# Fitting a nanobody to a DUF4333 helix and strand

This site posed a mixed chemical problem: a helix that was greasy at one end and acidic at the other, lying beside a strand with backbone groups available for hydrogen bonding. A binder had to cover the nonpolar surface without stranding the charges. The target was a DUF4333 domain-containing protein from Nocardiaceae. Every structure and binding effect described here was predicted by computation, not measured.

Target: MRARPVTPSTALTGGIAEIACENAIEDQLKAPSTADFPDTNSKRISGGAFDVRGIVDSENAFGGTVRNYFGCTVAPAGYDKHRVTVNELTNN

Starting nanobody: QVQLVESGGGLVQPGGSLRLSCAASGFTLSDYAMYWVRQAPGKGPEWLSHMSRYNGRTKYTDSVKGRFTISRDNAKNTLYLQMNSLKPDDTAVYYCVAMTGGGLVELYWGQGTQVTVSS

This is the structural model for those sequences.
Amino acid sequence: MRARPVTPSTALTGGIAEIACENAIEDQLKAPSTADFPDTNSKRISGGAFDVRGIVDSENAFGGTVRNYFGCTVAPAGYDKHRVTVNELTNN
Amino acid sequence: QVQLVESGGGLVQPGGSLRLSCAASGFTLSDYAMYWVRQAPGKGPEWLSHMSRYNGRTKYTDSVKGRFTISRDNAKNTLYLQMNSLKPDDTAVYYCVAMTGGGLVELYWGQGTQVTVSS
């Protein structure tokens, strides 16, 4: 990685947290290329972190559609780094 | 070496259009979540649009929906932002960003390209 020029604040925002969470959820799916995220939302919590929650629809191993509910905590972890913790991925 | 280079910025009148390009080298664009961020003078960064690495699924912030379109050309390893109906409030430096996967996410930024919308 080449040295970066000074860029906008690396402060974590709700929009970035939502993208990071959805990316992490896709990594856990059987068929991530089939994923659709009809409802993702975020709330700021302490420490500059976000609680991200939502719904993902994707195909299971048999081609059927499964709806899962997900939750992540996304937290600052240094310059241009964020820690994503998937707290929930369930098909209730 | 991972590198992102934005181009296509410039001066445009209100109502005009610009197409920004983000050429990636050292990695395959479709393997990463990609997005556009802008920063106007005196303001914090604002994410605009993103594209999923798995299926090219797109999302837009409300202020640009219907006016901006994110796309990519995998053969050229290039991400685009088509900007139509530009307004003075769109004046900013525009950055292309790649986001790694996993539990520790890293962001890789381009150098930025200036867009100025003025009479």
């Amino acid at each position: 990685m080449r040295a970066r020029p000074v860029t906008p604040s690396t402060a974590l925002t709700g929009g970035i947290a939502e993208i990071a969470c959805e990316n992490a959820i896709e990594d856990q799916l059987k068929a991530p290329s089939t994923a659709d995220f009809p409802d993702t939302n975020s709330k700021r919590i302490s420490g500059g972190a976000f609680d991200v929650r939502g719904i993902v629809d994707s195909e299971n191993a048999f081609g059927g559609t499964v709806r899962n509910y997900f939750g992540c905590t996304v937290a600052p972890a240094g310059y241009d780094k964020h820690r994503v913790t998937v707290n929930e991925l369930t098909n209730n | 070496q991972v590198q992102l280079v934005e181009s296509g910025g410039g001066l445009v009148q209100p109502g005009g259009s610009l197409r920004l390009s983000c050429a990636a080298s050292g990695f395959t664009l479709s393997d990463y979540a990609m997005y556009w961020v802008r920063q106007a003078p005196g303001k914090g960064p604002e994410w605009l649009s993103h594209m999923s690495r798995y299926n090219g699924r797109t999302k837009y912030t409300d202020s640009v929906k219907g006016r901006f379109t994110i796309s990519r050309d995998n053969a050229k390893n290039t991400l685009y932002l088509q900007m139509n109906s530009l307004k003075p409030d769109d004046t900013a430096v525009y950055y292309c960003v790649a986001m790694t996967g996993g539990g520790l996410v890293e962001l890789y930024w381009g150098q930025g390209t200036q867009v100025t919308v003025s009479s």

Numbering is sequential along each chain, with no antibody scheme. At the start, binder Y35, W47, H50 and M99 covered target I19, CDR2 faced target E22, E26 and D27, and CDR3 paired with the backbone of target D80, H82 and V84. Each trial made replacements in the binder and was compared with the reference, the best design up to then.

## The CDR2 edge and the CDR3 strand

Trial 1 combined Y35T and N55T, and predicted binding was unchanged. The smaller T35 still reached target I19 but no longer I16. T55 rested against target S33 without asparagine's hydrogen bonds to the backbone of target S33 and A35. Those contacts seemed dispensable, and the start remained the reference.

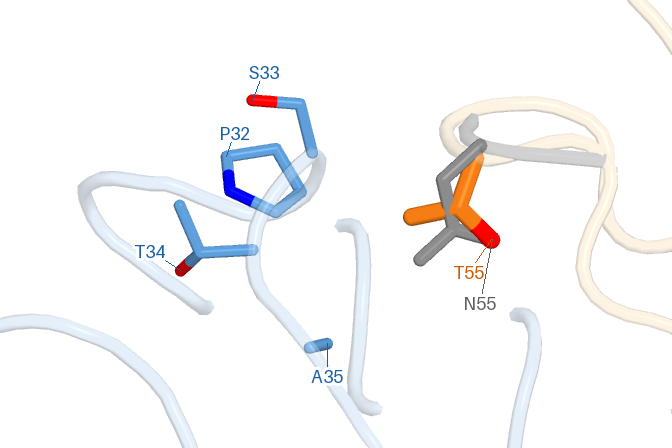
N55T beside target P32, S33, T34 and A35, with the old side chain gray, the new one orange and target residues blue. These views use one predicted model apiece and draw its polar contacts as dashes; the discussion ignores those that don't recur across predictions.

With Y54L and G103N in trial 2, computed binding stayed level. Leucine preserved tyrosine's packing against target E26 and P32 but could not hydrogen-bond to target D27. N103 kept the main-chain bond to target V84, which needs no particular side chain. Binder R53 gained a salt bridge to target E26, perhaps offsetting bonds lost by binder S52 and T100.

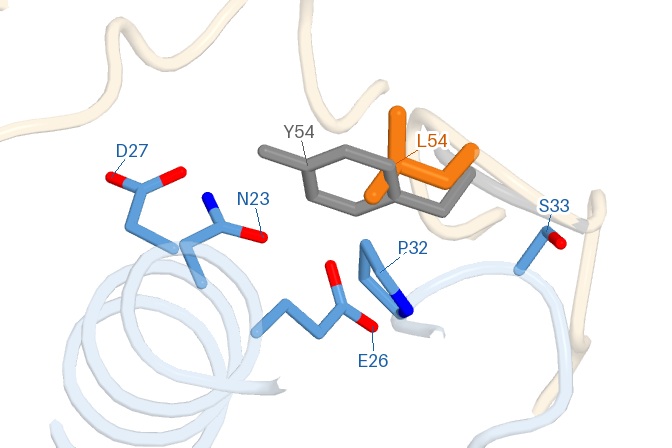
Y54L near target E26, D27 and P32.

Trial 3, L104V with L107K, also left predicted binding where it was. V104 settled against target K81, which leucine had only grazed. K107 gave up a backbone bond to target D80 for a salt bridge with it and a hydrogen bond to target H82. Exposed salt bridges compete with water, so the exchange may have been an even one.

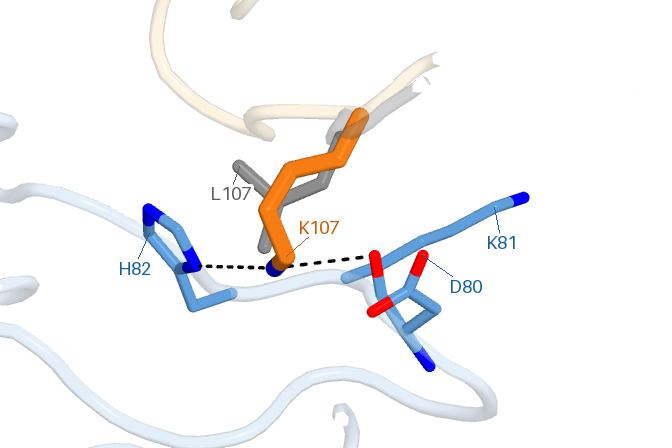
L107K beside target D80, K81 and H82.

## Between helix and strand

S52R and V105F, in trial 4, were predicted to boost binding. Serine had hydrogen-bonded to target E26, whereas the longer, positive arginine formed salt bridges with target E22 and E26 and lay against target F37. Valine had touched target H82 and V84, and phenylalanine extended that reach to target I16, A20 and V74, spanning helix and strand. Either replacement could explain the gain, and both entered the new reference.

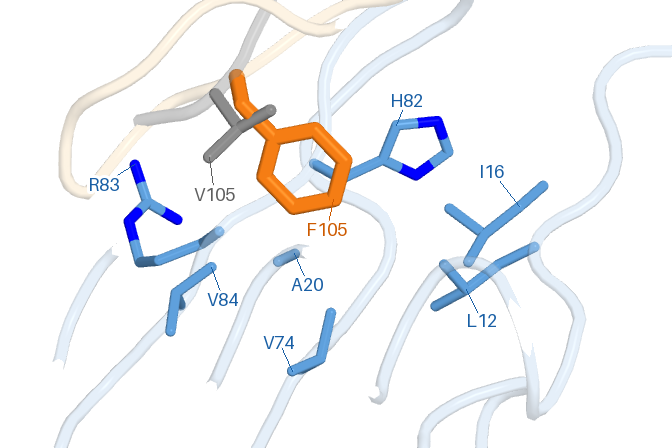
V105F among target I16, A20, V74, H82 and V84.

Trial 5 introduced G103R and F105Y, and computed binding went down. R103 retained the backbone bond to target V84. Y105 added a hydrogen bond to target H82 but lost target V74, while binder M99 lost target I16. A hydroxyl may have suited this greasy recess poorly, though the arginine could have contributed. The reference stood.

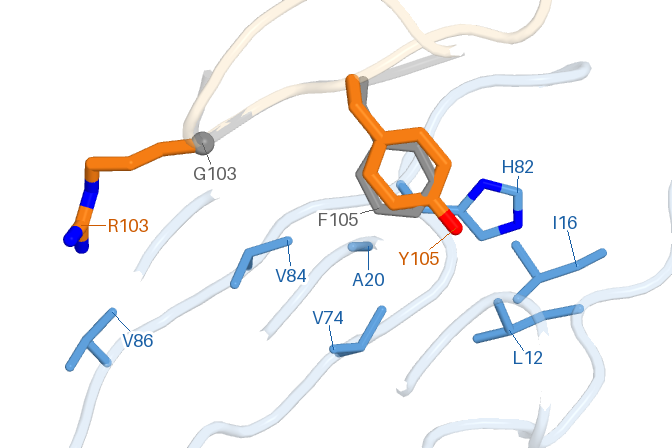
F105Y and G103R near target I16, A20, V74, H82 and V84.

After R57Y and K59A in trial 6, predicted binding was about the same. In the reference, R57 made a salt bridge with target D36 and K59 just brushed target F37. Neither new residue held a lasting contact, suggesting that this rim contributed little.

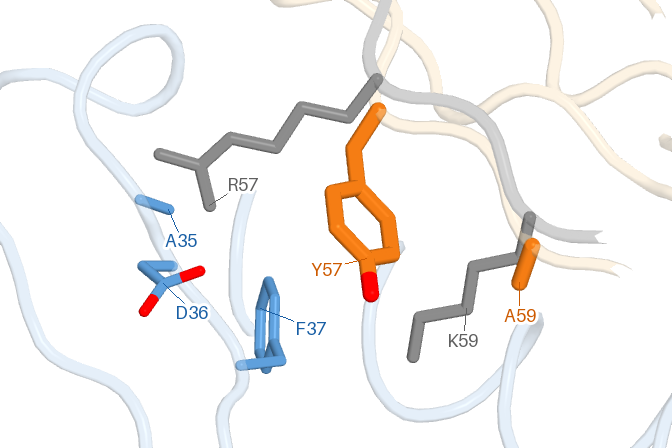
R57Y and K59A beside target A35, D36 and F37.

The design in trial 7, carrying N55E, G103A, L104P and F105Y, was predicted to bind more weakly. The binder shifted, and Y105 left target I16, A20 and V74 for a more polar spot by target N23, A24 and D27. A103 lost the bond to target V84, P104 kept target K81 but not R83, and E55 lacked asparagine's bonds to the target backbone. Proline may have distorted the strand pairing, but the cause was not isolated.

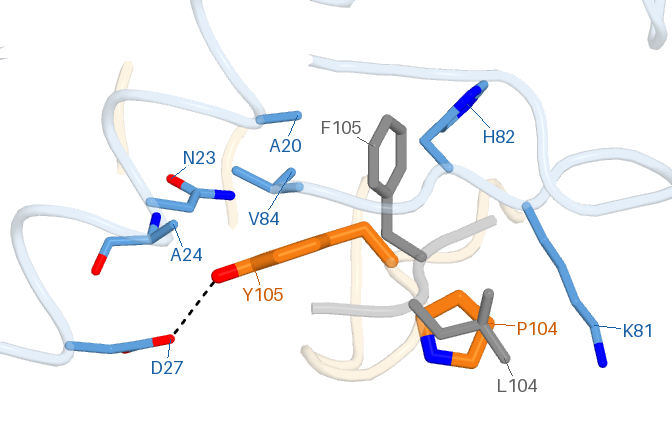
F105Y and L104P near target A20, N23, A24, D27, K81 and H82.

## Along CDR3

Trial 8 paired M99L with Y108V, and computed binding held steady. Leucine still covered target I19 and A20, though it missed I16, so a different nonpolar side chain appeared adequate. Y108 had hardly touched target A3, and valine made no lasting contact.

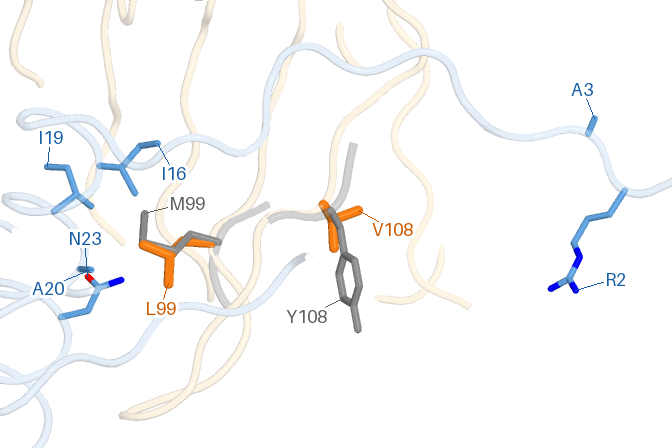
M99L and Y108V with target A3, I16, I19 and A20.

In trial 9, T100P and E106Q were expected to enhance affinity. T100 had no stable contact, and proline only skimmed target N23. Q106 stayed against target K81 without glutamate's salt bridge. Nearby, binder R53 gained a hydrogen bond to target N23 and the binder G102 backbone gained one to target D27, although binder F105 lost target I16 and V74. Proline may have steadied the loop in a useful shape. Both replacements were carried forward.

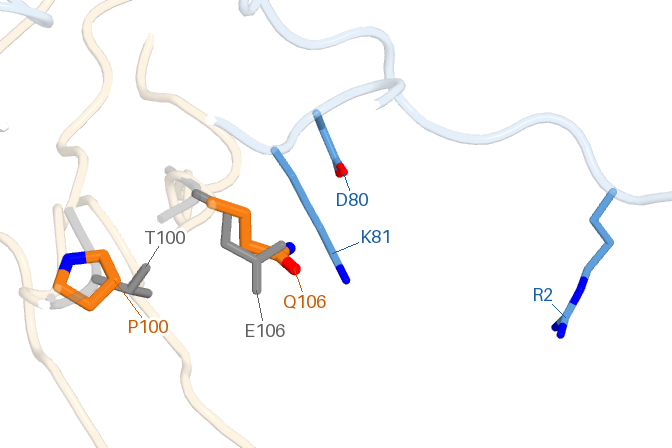
E106Q and T100P, with target R2, D80 and K81.

Y54S, L104I, F105L and L107W made up trial 10, and predicted binding was sharply reduced. S54 hydrogen-bonded to target E26 and the P32 backbone, I104 added target K81, and W107 spread over target L12, I16, D80 and H82, where leucine had made little contact. However, L105 no longer reached target A20, and binder M99 lost target I16 and I19. The added contacts may not have made up for a loosened hydrophobic centre.

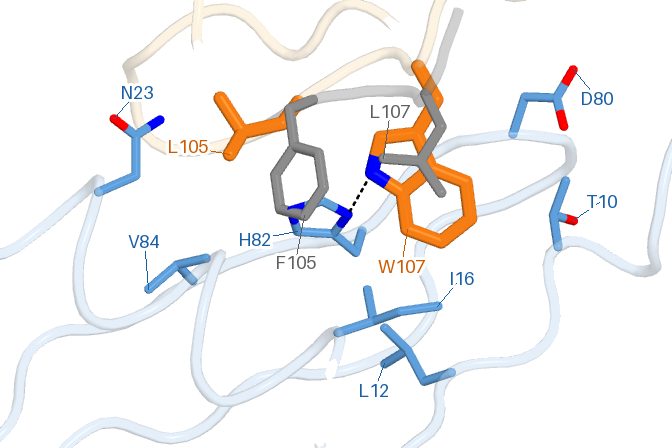
F105L and L107W near target L12, I16, D80, H82 and V84.

Trial 11, D31K with G103E, was predicted to diminish binding. Position 31 made no lasting contact with either charge, and E103 kept glycine's backbone bond to target V84. Binder G102 lost its bond to target D27, hinting at a disturbed turn, but the contacts explained little else.

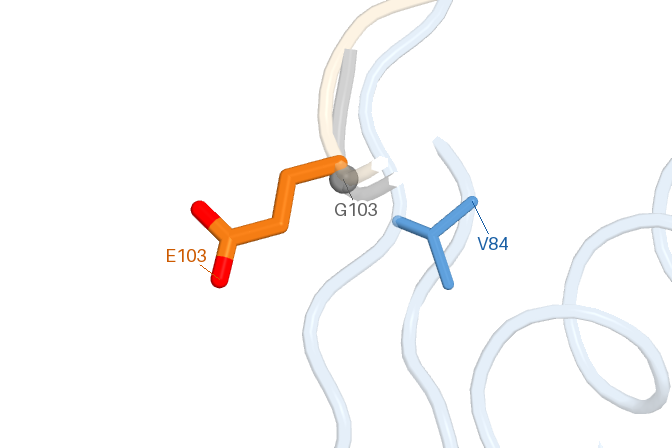
G103E beside target V84.

## Around the acidic patch

With R53H, Y54Q, G101T and G102Y in trial 12, computed binding went down steeply. R53 had packed against and hydrogen-bonded to target N23 while forming salt bridges with target E26 and D27. Histidine, shorter and mostly neutral, scarcely reached target D27. Q54 and T101 hydrogen-bonded to that aspartate, and Y102 packed against it in place of glycine's backbone bond. Neutral groups probably could not stand in for the positive charge, although losing the glycines may also have hurt.

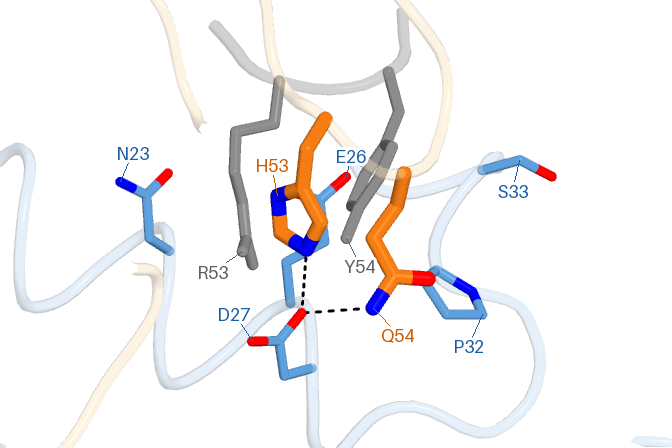
Y54Q and R53H facing target N23, E26, D27 and P32.

Trial 13 brought H50V, Y54H, N55H and G103K, with no clear change in predicted binding. V50 covered target I19 as histidine had, H54 let go of target P32 and S33, and H55 swapped a bond to the target A35 backbone for one to target E26. K103 preserved the strand pairing. Binder G102 again lost target D27, so that loss alone was unlikely to explain trial 11.

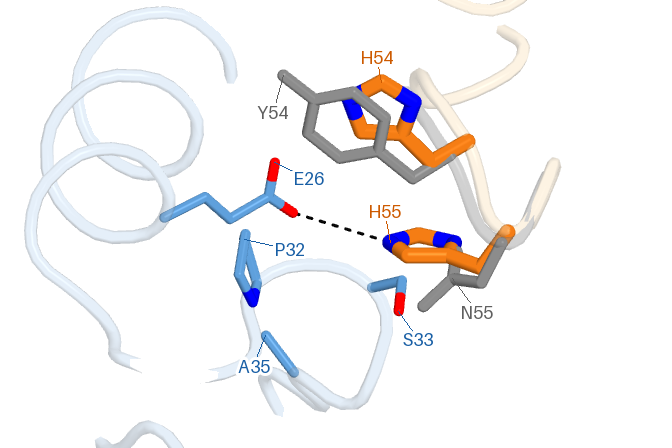
N55H and Y54H near target E26, P32, S33 and A35.

For G56D and G103E, in trial 14, predicted binding was reduced. Position 56 stayed clear of the target and the bond from position 103 to target V84 persisted. Extra negative charge facing an acidic site was a conceivable cost, but no contact change accounted for the result.

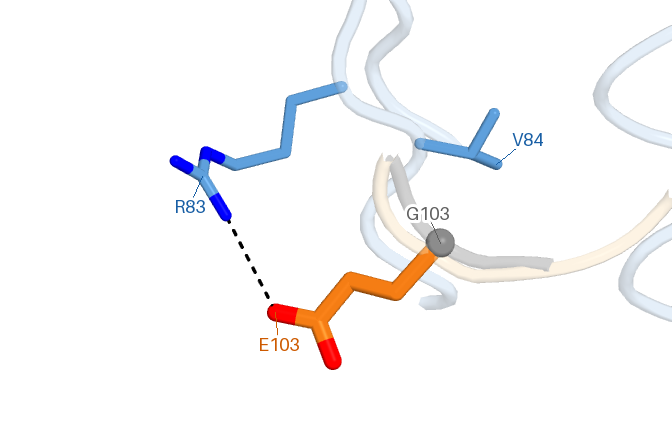
G103E next to target R83 and V84.

Trial 15 combined R53K, Y54W, R57T and G101A, and was predicted to bind far more weakly. Lysine kept the salt bridge to target D27 but none of arginine's contacts with target N23 or E26. W54 added packing against target E26, T57 lost target D36, and A101 grazed target D27 as binder G102 lost its bond there. Arginine's broad, branched tip may have mattered beyond its charge, though G101 was again replaced alongside it.

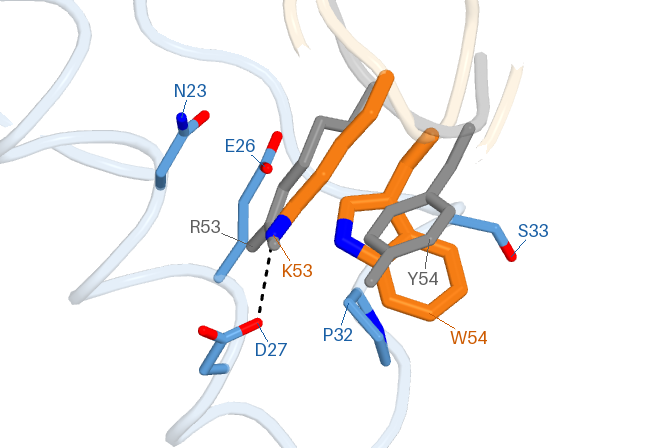
Y54W and R53K beside target N23, E26, D27, P32 and S33.

In trial 16, M34R, G56D, G103E and L107S improved predicted binding. Positions 34 and 56 had no lasting contact before or after, E103 kept the bond to target V84, and S107 dropped leucine's faint touch on target I16 and D80. Binder Y35, P45 and W47 gained packing on target I16, A11 and G15 respectively, while a few other contacts lapsed. Since G56D and G103E together had reduced predicted binding, M34R or L107S probably made the difference, perhaps by reseating the binder on the helix. All four were kept.

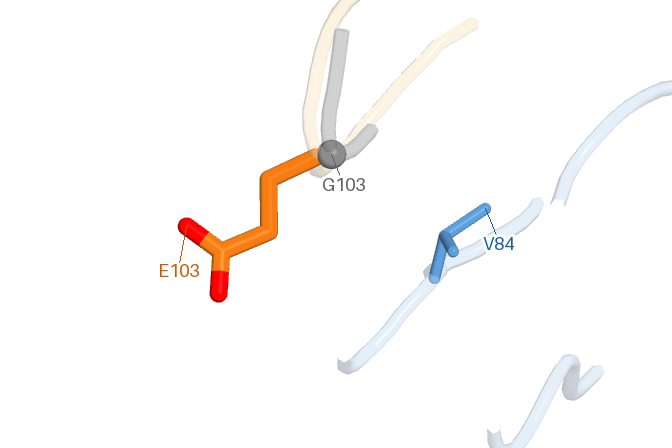
G103E against target V84.

## What this target wants

The trial 16 design was the best overall and was predicted to bind far more tightly than the start, with a confidently modelled interface. It carried M34R, S52R, G56D, T100P, G103E, F105 in place of valine, E106Q and L107S.

Final nanobody: QVQLVESGGGLVQPGGSLRLSCAASGFTLSDYARYWVRQAPGKGPEWLSHMRRYNDRTKYTDSVKGRFTISRDNAKNTLYLQMNSLKPDDTAVYYCVAMPGGELFQSYWGQGTQVTVSS

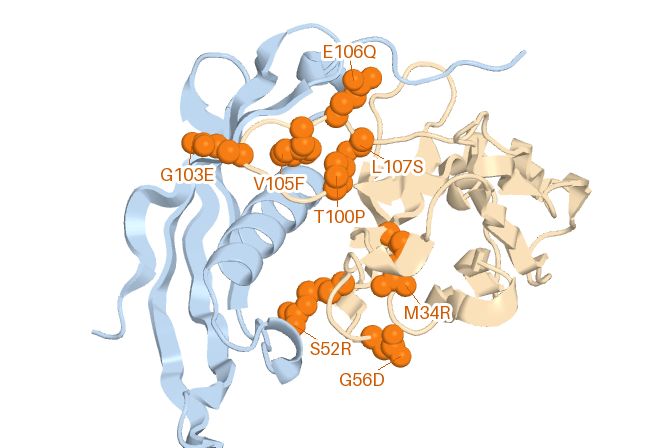
The final complex, with the target pale blue, the binder pale orange and side chains that differ from the start as orange spheres.

The predictions favored arginines at binder positions 52 and 53, facing target E26 and D27, and phenylalanine at binder 105 against target A20, H82 and V84. They also favored nonpolar cover for target I19, supplied by binder positions 35, 47, 50 and 99, and a CDR3 backbone paired with target H82 and V84. Proline at binder 100 with glutamine at 106 did well as a pair. Binder positions 54, 55, 57 and 59 tolerated some quite different side chains, while the value of glutamate at 103 depended on its company.

Designs that replaced binder R53 and G101, or put tyrosine or leucine in place of binder F105, were all predicted to bind more weakly. None of those replacements was tested alone, but they were the ones the predictions argued most consistently for avoiding.